# Swapping residues in a nanobody against a CoA-binding protein

The target was a CoA-binding protein from Bacteroidota: MEKTTLVLGASPKPDRFAYKAVRSLQRRSIPVIAIGRKDYDLEGIKIRKGKPGDIGPVHTVTLFLNPKNQEEYYDYILSLEPARIIFNPGTWNPAFAEIASKQGIQIVNDCMLIMLNNGKF

The starting nanobody, numbered sequentially along its chain, was: DVQLVESGGGLVQAGGSLGLSCAASGTLFSLNIMGWYRQAPGKQREMVATSLSRGSIGYADSAKGRFTISRDNAKNTVYLQMNSLKPEDTAVYYCNYMEIGPDLSTKDYWGQGTQVTVSS

A model of the two together, with the target as the first chain:
Amino acid sequence: MEKTTLVLGASPKPDRFAYKAVRSLQRRSIPVIAIGRKDYDLEGIKIRKGKPGDIGPVHTVTLFLNPKNQEEYYDYILSLEPARIIFNPGTWNPAFAEIASKQGIQIVNDCMLIMLNNGKF
Amino acid sequence: DVQLVESGGGLVQAGGSLGLSCAASGTLFSLNIMGWYRQAPGKQREMVATSLSRGSIGYADSAKGRFTISRDNAKNTVYLQMNSLKPEDTAVYYCNYMEIGPDLSTKDYWGQGTQVTVSS
Repeated sequence: MEKTTLVLGASPKPDRFAYKAVRSLQRRSIPVIAIGRKDYDLEGIKIRKGKPGDIGPVHTVTLFLNPKNQEEYYDYILSLEPARIIFNPGTWNPAFAEIASKQGIQIVNDCMLIMLNNGKF
Repeated sequence: DVQLVESGGGLVQAGGSLGLSCAASGTLFSLNIMGWYRQAPGKQREMVATSLSRGSIGYADSAKGRFTISRDNAKNTVYLQMNSLKPEDTAVYYCNYMEIGPDLSTKDYWGQGTQVTVSS
């Protein structure tokens, strides 16, 4: 139903891939939860640091972390029980993708910005 | 630095076709998104079509079924074949190159634009 989307690796900096992702979701009125390195208030969306336990249901986790930086988040992401994980360009992690897939999570190795444009998001 | 050279614009009658091309040169990243945007007078620039360096392609609804983006990665060139043109397609068309760095930073480069005019 609702595709509440966690942007993991969010940044307030306009030249970051994740910034463009948050803005694209906002323009399409898709609910966004943003987690990054530092707390920040980005134009009506709070970027939260760490691994908050109170973020409600998450349908999609979209990754903007390289594979090394994903390692600290494996348990957190799995605990959210998302319907799918999107590995954006530069983030593909076959070991984590296999683990998540075995738990019934859909694995998408694609660019979410392009998926939003072509209707496959 | 990246330089973009656009070509192919011009005047065409409604129902006609035009092909645009954009060649990127300079210090190029293998991971990038190239695409076409357009801006009509008094309107904001809008996406027309985008292509990830490795496969994925997206189109605006107004372009689906009529426009085709393709790319030649060996030449770092993106093409836009525009068929069944309508007067509302009249705009300046801009090439965009968005590099994606290993730290997931981005940098956008824009061409100077090429005018497409569709007469009724």

All structures and effects on binding described here were a prediction model's estimates, and none was measured.

1. Scoring of L31->R/T106->N against the target placed it far below the starting design in predicted binding. In the parent, L31 of CDR1 lay against target P89. T106 of CDR3 hydrogen-bonded to the backbone of target D15 and rested on target F17 and K20. The variant could not be placed reliably on the target, so its contacts were unknown. Both swaps put more polar groups at packing sites, a plausible cost, but this step could not divide the blame.

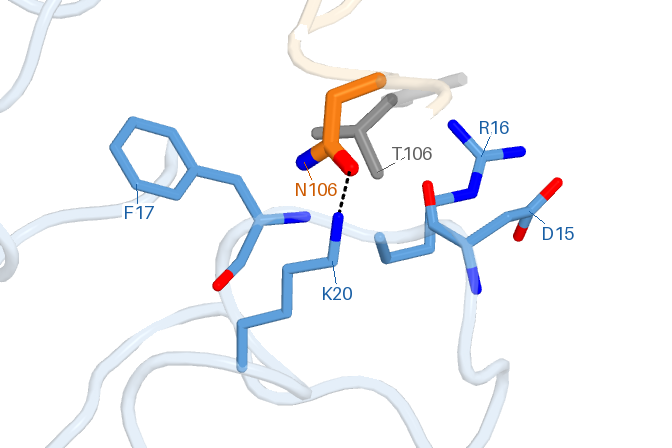
The T106->N swap, with the old side chain in gray, the new one in orange, and target D15, R16, F17 and K20 in blue. Dashes in these pictures mark polar contacts in a single prediction; the text counts only contacts that most of the models share.

2. Adding D103->Y to the binder was expected to make binding weaker. D103, in CDR3, had held target R16 through a salt bridge and a backbone hydrogen bond, whereas tyrosine only grazed it. Elsewhere, binder I100 gained contact with target P89, and binder L104 lost contact with target L65. The likeliest cause was the removal of a negative charge facing the positive arginine.

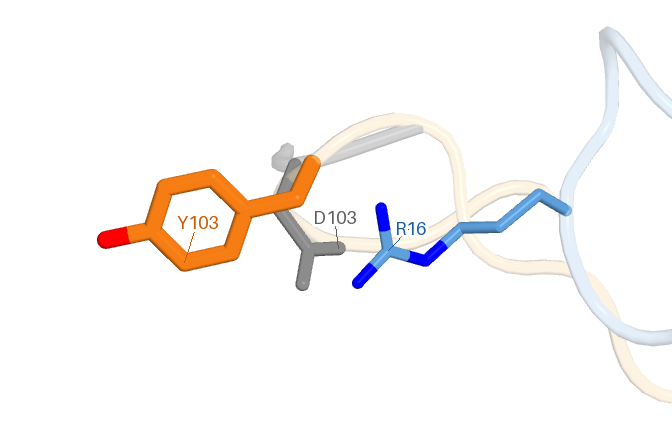
The D103->Y swap beside target R16.

3. The predicted effect of S105->P, also in CDR3, was unfavorable for binding. Serine and proline alike only brushed target D15 and R16, but their neighbors adjusted: binder D103 gained a hydrogen bond to target N66, and binder L104 gained packing on target F17 while losing it on L65. Proline restricts the backbone, so it may have bent the loop into a less suitable shape.

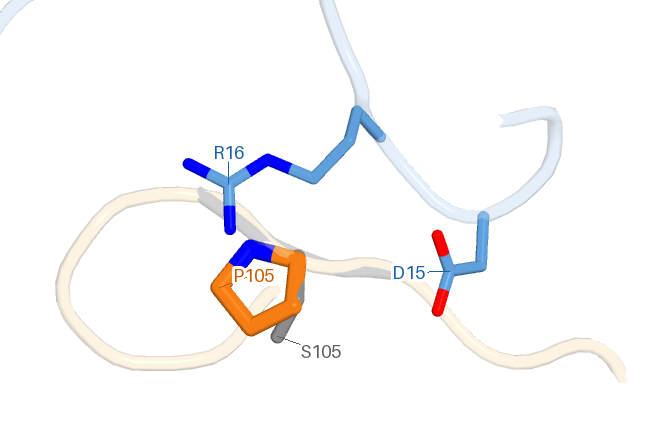
The S105->P swap with target D15 and R16.

4. Introducing G55->R into CDR2 raised the binder's predicted affinity, and this design became the parent. Glycine had made no lasting contact, and arginine only just reached target K120, a residue of like charge. Binder I100 gained packing on target P89, while binder S56 lost it on target I114. These contacts did not clearly explain the gain, especially as the same I100 contact had accompanied a loss in step 2.

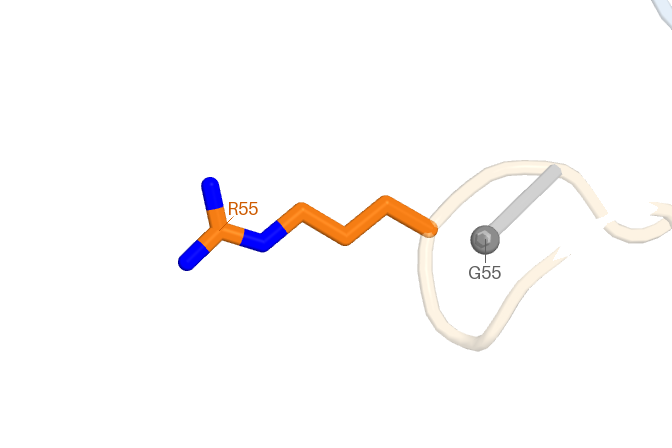
The G55->R swap, with the old binder laid onto the new pose and no target residue near enough to draw.

5. The computed binding call for T106->N, now on its own, was a large loss. Asparagine kept the hydrogen bonds to the backbone of target D15, added others to target K20 and the R16 backbone, and still lay against K20. However, it no longer packed on target F17. Threonine's methyl group probably suited that aromatic ring in a way that extra polar contacts could not replace. This swap may therefore have been enough to cause the loss in step 1.

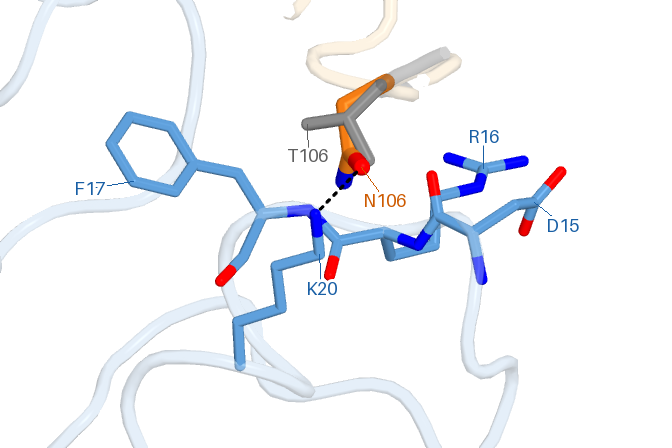
The T106->N swap among target D15, R16, F17 and K20.

6. The prediction for S56->R placed it far below the parent. This CDR2 serine had hydrogen-bonded to target D110. Arginine instead lay along D110, formed a salt bridge with it and bonded to the backbone of target N109. Binder T50 gained a hydrogen bond to target N117, but binder I33 came away from target I114. Despite the attractive charge pairing, fitting in such a long side chain may have disturbed the packing nearby.

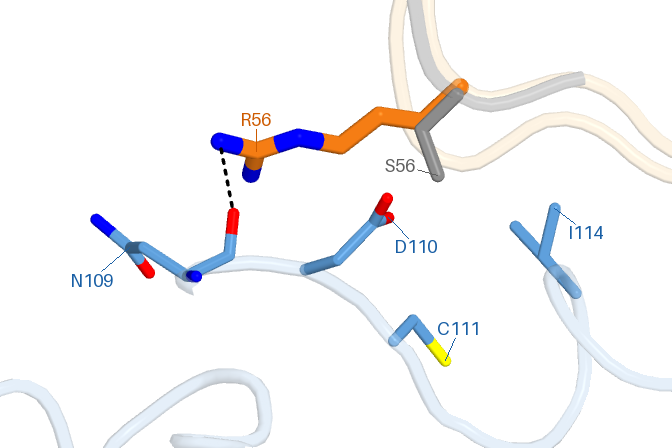
The S56->R swap with target N109, D110, C111 and I114.

7. Adding F29->S/S105->G was predicted to make binding tighter, and both swaps were carried forward. Position 29, in CDR1, had no stable contact before or after, and glycine at 105 skimmed target D15 and R16 just as serine had. The contacts thus offered no explanation. Glycine might have let CDR3 settle more easily, which would fit the loss with proline, but neither swap was tested alone.

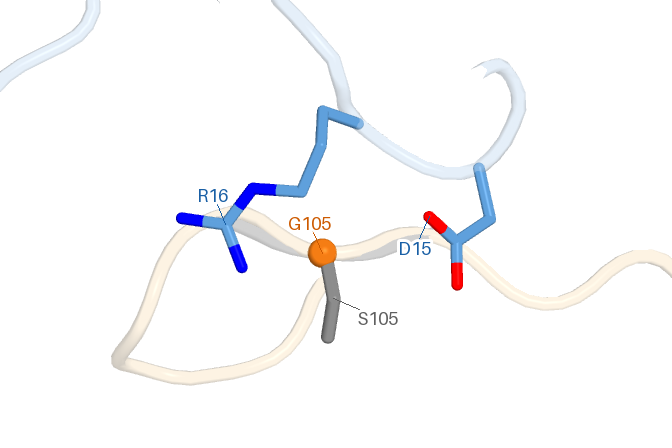
The S105->G swap near target D15 and R16.

8. For L52->I/S56->P, the modelled effect was strongly unfavorable. In the parent's CDR2, L52 rested on target P89 and S56 hydrogen-bonded to target D110. No trustworthy arrangement of the new complex emerged. Proline lacks serine's hydroxyl and constrains the chain, while isoleucine branches closer to the backbone than leucine, so either could have upset the loop.

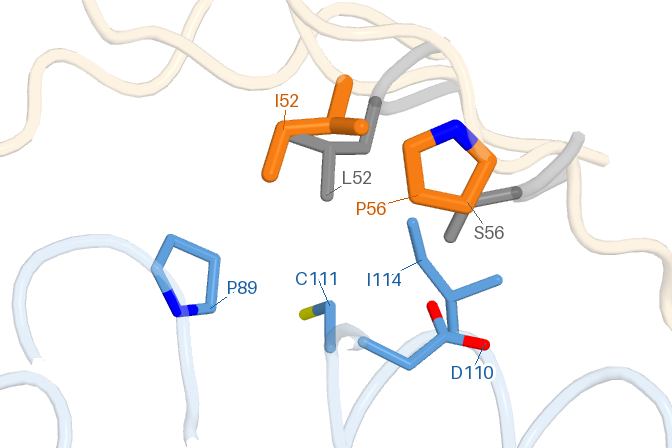
The L52->I/S56->P swaps with target P89, D110, C111 and I114.

9. Introducing L104->N sharply lowered the predicted affinity. This CDR3 leucine had nestled against target F64, L65, G90 and T91 while its backbone bonded to that of target F17. Asparagine kept the backbone bond but packed only on F64, and the salt bridge from binder D103 to target R16 disappeared too. The largely nonpolar patch appeared to need a hydrophobic side chain, for which an amide of similar size was a poor substitute.

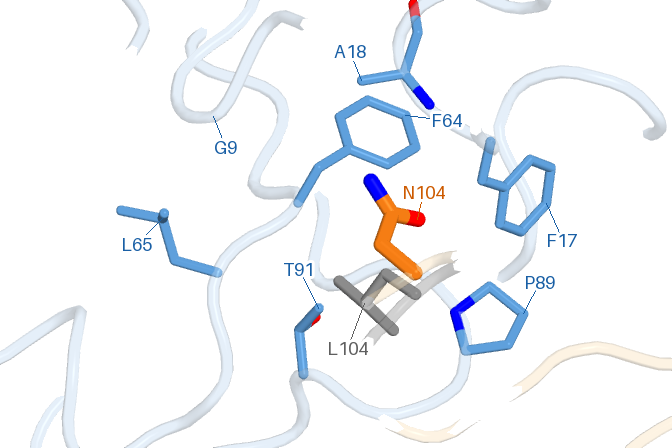
The L104->N swap among target residues including F17, F64, L65, P89 and T91.

10. The binding call for M98->F was a large predicted loss. At this CDR3 position, methionine and phenylalanine both lay against target K20, so the contacts did not account for the result. One possibility was that flexible methionine could follow the lysine's hydrocarbon stem better than a rigid ring could.

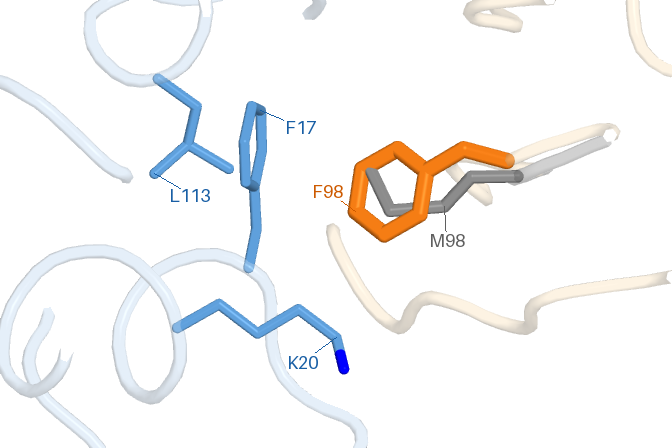
The M98->F swap with target F17, K20 and L113.

11. Modelling of L52->F/R55->G put it far below the parent. Phenylalanine kept leucine's contact with target P89 and also reached C111 and I114, while glycine gave up the faint contact with target K120. Binder T50 gained a hydrogen bond to target N117, and binder S56 regained packing on target I114. Undoing the gain of step 4 probably contributed, so the ring's own effect remained uncertain. A broader set of contacts had not meant a better prediction.

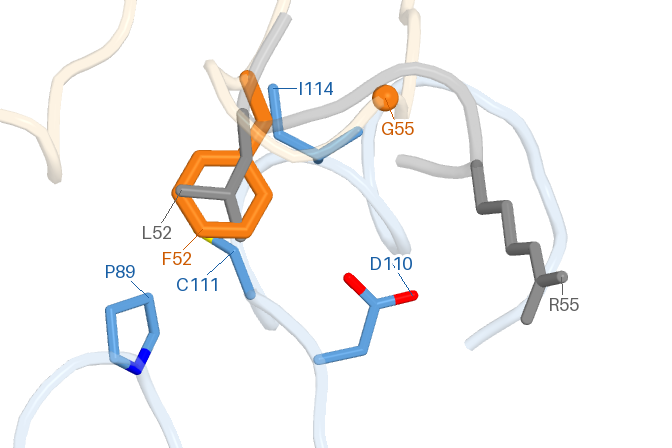
The L52->F/R55->G swaps with target P89, D110, C111 and I114.

12. Adding G58->A to CDR2 was expected to tighten binding, and the variant became the new parent. Glycine had made only glancing contact with target I114, N117 and N118, which lie in a helix. Alanine packed against N117 and N118. Its single methyl group seemed to fill a small gap beside the helix without displacing other contacts.

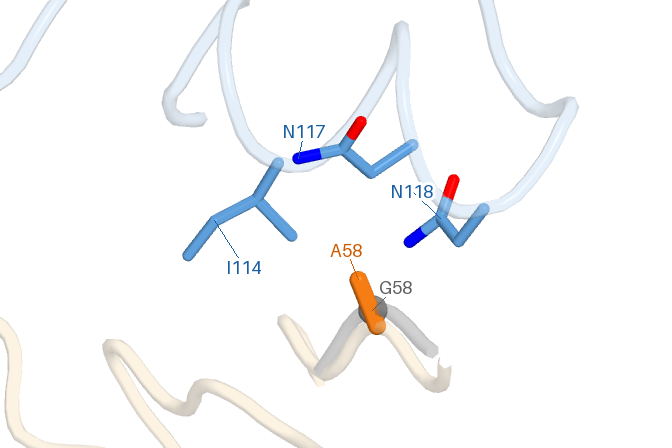
The G58->A swap beside target I114, N117 and N118.

13. The computed effect of D103->E/L104->V was highly unfavorable for binding. Glutamate kept the negative charge but lost both the salt bridge and the backbone hydrogen bond to target R16, and merely brushed target N66. Valine still met target F64 and L65 and traded G90 for N66 and T91, but it lost the backbone bond to target F17. Although both swaps were conservative, together they removed key links from CDR3, suggesting that length and shape mattered at one or both positions.

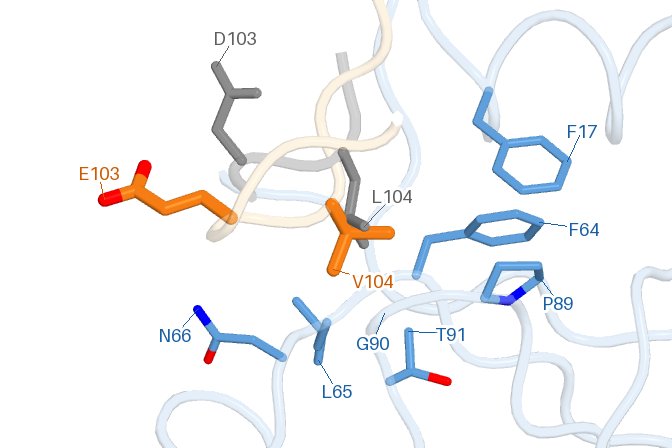
The D103->E/L104->V swaps with target residues including F17, F64, L65, N66 and T91.

14. Introducing Y59->N/G105->Y greatly lowered the modelled affinity. Position 59, in CDR2, only exchanged a marginal contact with target N117 for one with N118. Tyrosine at 105 packed against target D15 and R16 and hydrogen-bonded to R16, and the binder shifted on the target. Binder T50, M98 and T106 gained contacts with target I114, F17 and K20, respectively. However, binder I33 left target I114, and binder S56 and I57 lost their hydrogen bonds to target D110 and N118. The bulky tyrosine may have levered CDR2 out of place, though the swap at 59 could also have contributed.

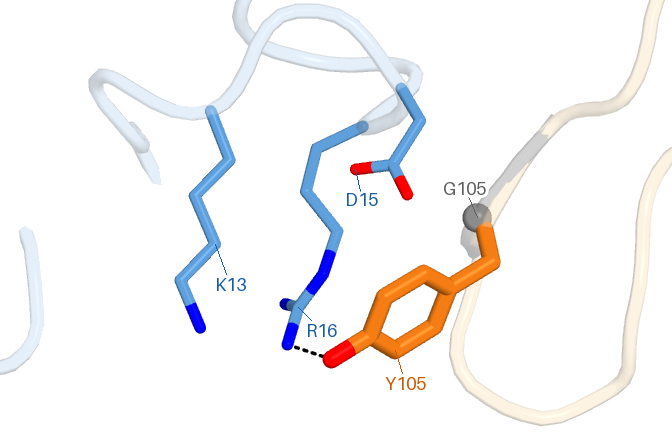
The G105->Y swap with target K13, D15 and R16.

15. The predicted binding call for P102->K/T106->Y, both in CDR3, was a loss. Position 102 scarcely reached target N66 with either residue. Tyrosine at 106 kept the backbone pairing with target D15 and the packing on F17 and K20, and spread onto D15 and R16. It bonded to the backbone of target P14 in place of threonine's side-chain bond to D15, and binder M98 lost contact with target K20. The ring may have crowded this site, or removing proline may have loosened the loop.

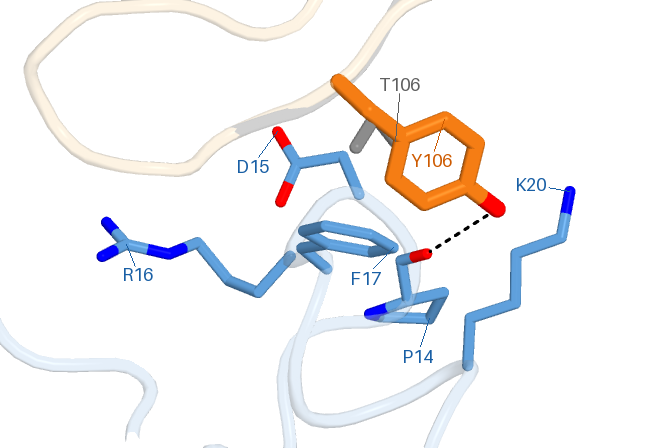
The T106->Y swap among target P14, D15, R16, F17 and K20.

16. Scoring of S51->F/L104->Q placed its predicted binding far below the parent's. Position 51, in CDR2, stayed at the fringe of target I114. Glutamine at 104 kept the backbone bond to target F17 and the packing on F64, and bonded to the P89 backbone, but lost L65 and G90. Binder L52 moved from target P89 to D110 and C111, binder I33 picked up C111, and binder M47 and I57 lost their links to target N117 and N118. The reduced packing at 104 echoed step 9, although the bulk added at 51 could also have driven the loss.

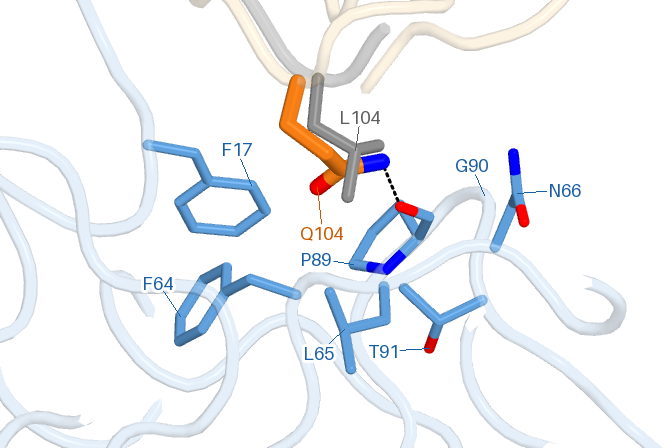
The L104->Q swap among target residues including F17, F64, L65, P89 and G90.

The best design came from step 12 and carried F29->S/G55->R/G58->A/S105->G. Its interface was modelled with confidence, and it was predicted to bind far better than the start.

Its sequence was: DVQLVESGGGLVQAGGSLGLSCAASGTLSSLNIMGWYRQAPGKQREMVATSLSRRSIAYADSAKGRFTISRDNAKNTVYLQMNSLKPEDTAVYYCNYMEIGPDLGTKDYWGQGTQVTVSS

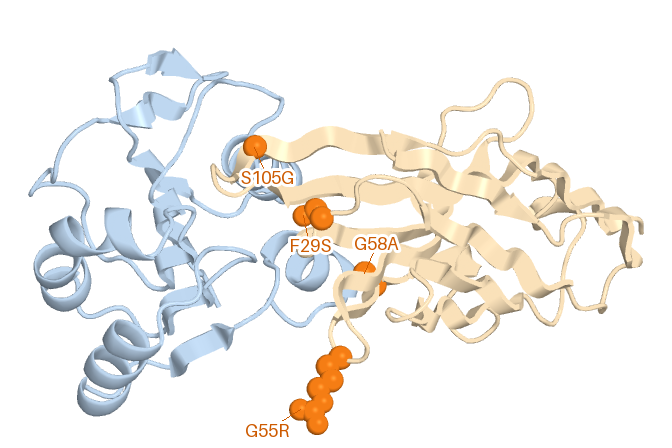
The whole final complex, with the target in pale blue, the binder in pale orange and the side chains that differ from the start as orange spheres.

Against this target, the predictions favored a CDR3 that kept its central contacts. That meant aspartate at binder position 103 to pair with target R16, and leucine at 104 to cover target F64, L65 and G90 while bonding to the F17 backbone. It also meant threonine at 106 to bond to the target D15 backbone and pack on F17 and K20. Flexible methionine was preferred to phenylalanine at 98, beside target K20, which also formed a salt bridge with the unvaried binder D108.

In CDR2, the predictions favored small side chains close to the target: serine at 56 for target D110, and alanine at 58 for target N117 and N118. Arginine at 55 and the pair of serine at 29 and glycine at 105 were also favored, for reasons the contacts left unclear. Binder L31, L52 and I100 supplied hydrophobic packing on target P89, as did binder I33 on target I114 and framework M47 on target N117, while the backbone of binder I57 bonded to target N118. None of those supporting positions was tested alone.

The predictions argued against amides at 104 or 106, losing the charge at 103, proline at 105, and a long or bulky replacement at 56 or 98. They generally disfavored swaps that won new contacts at the expense of existing ones.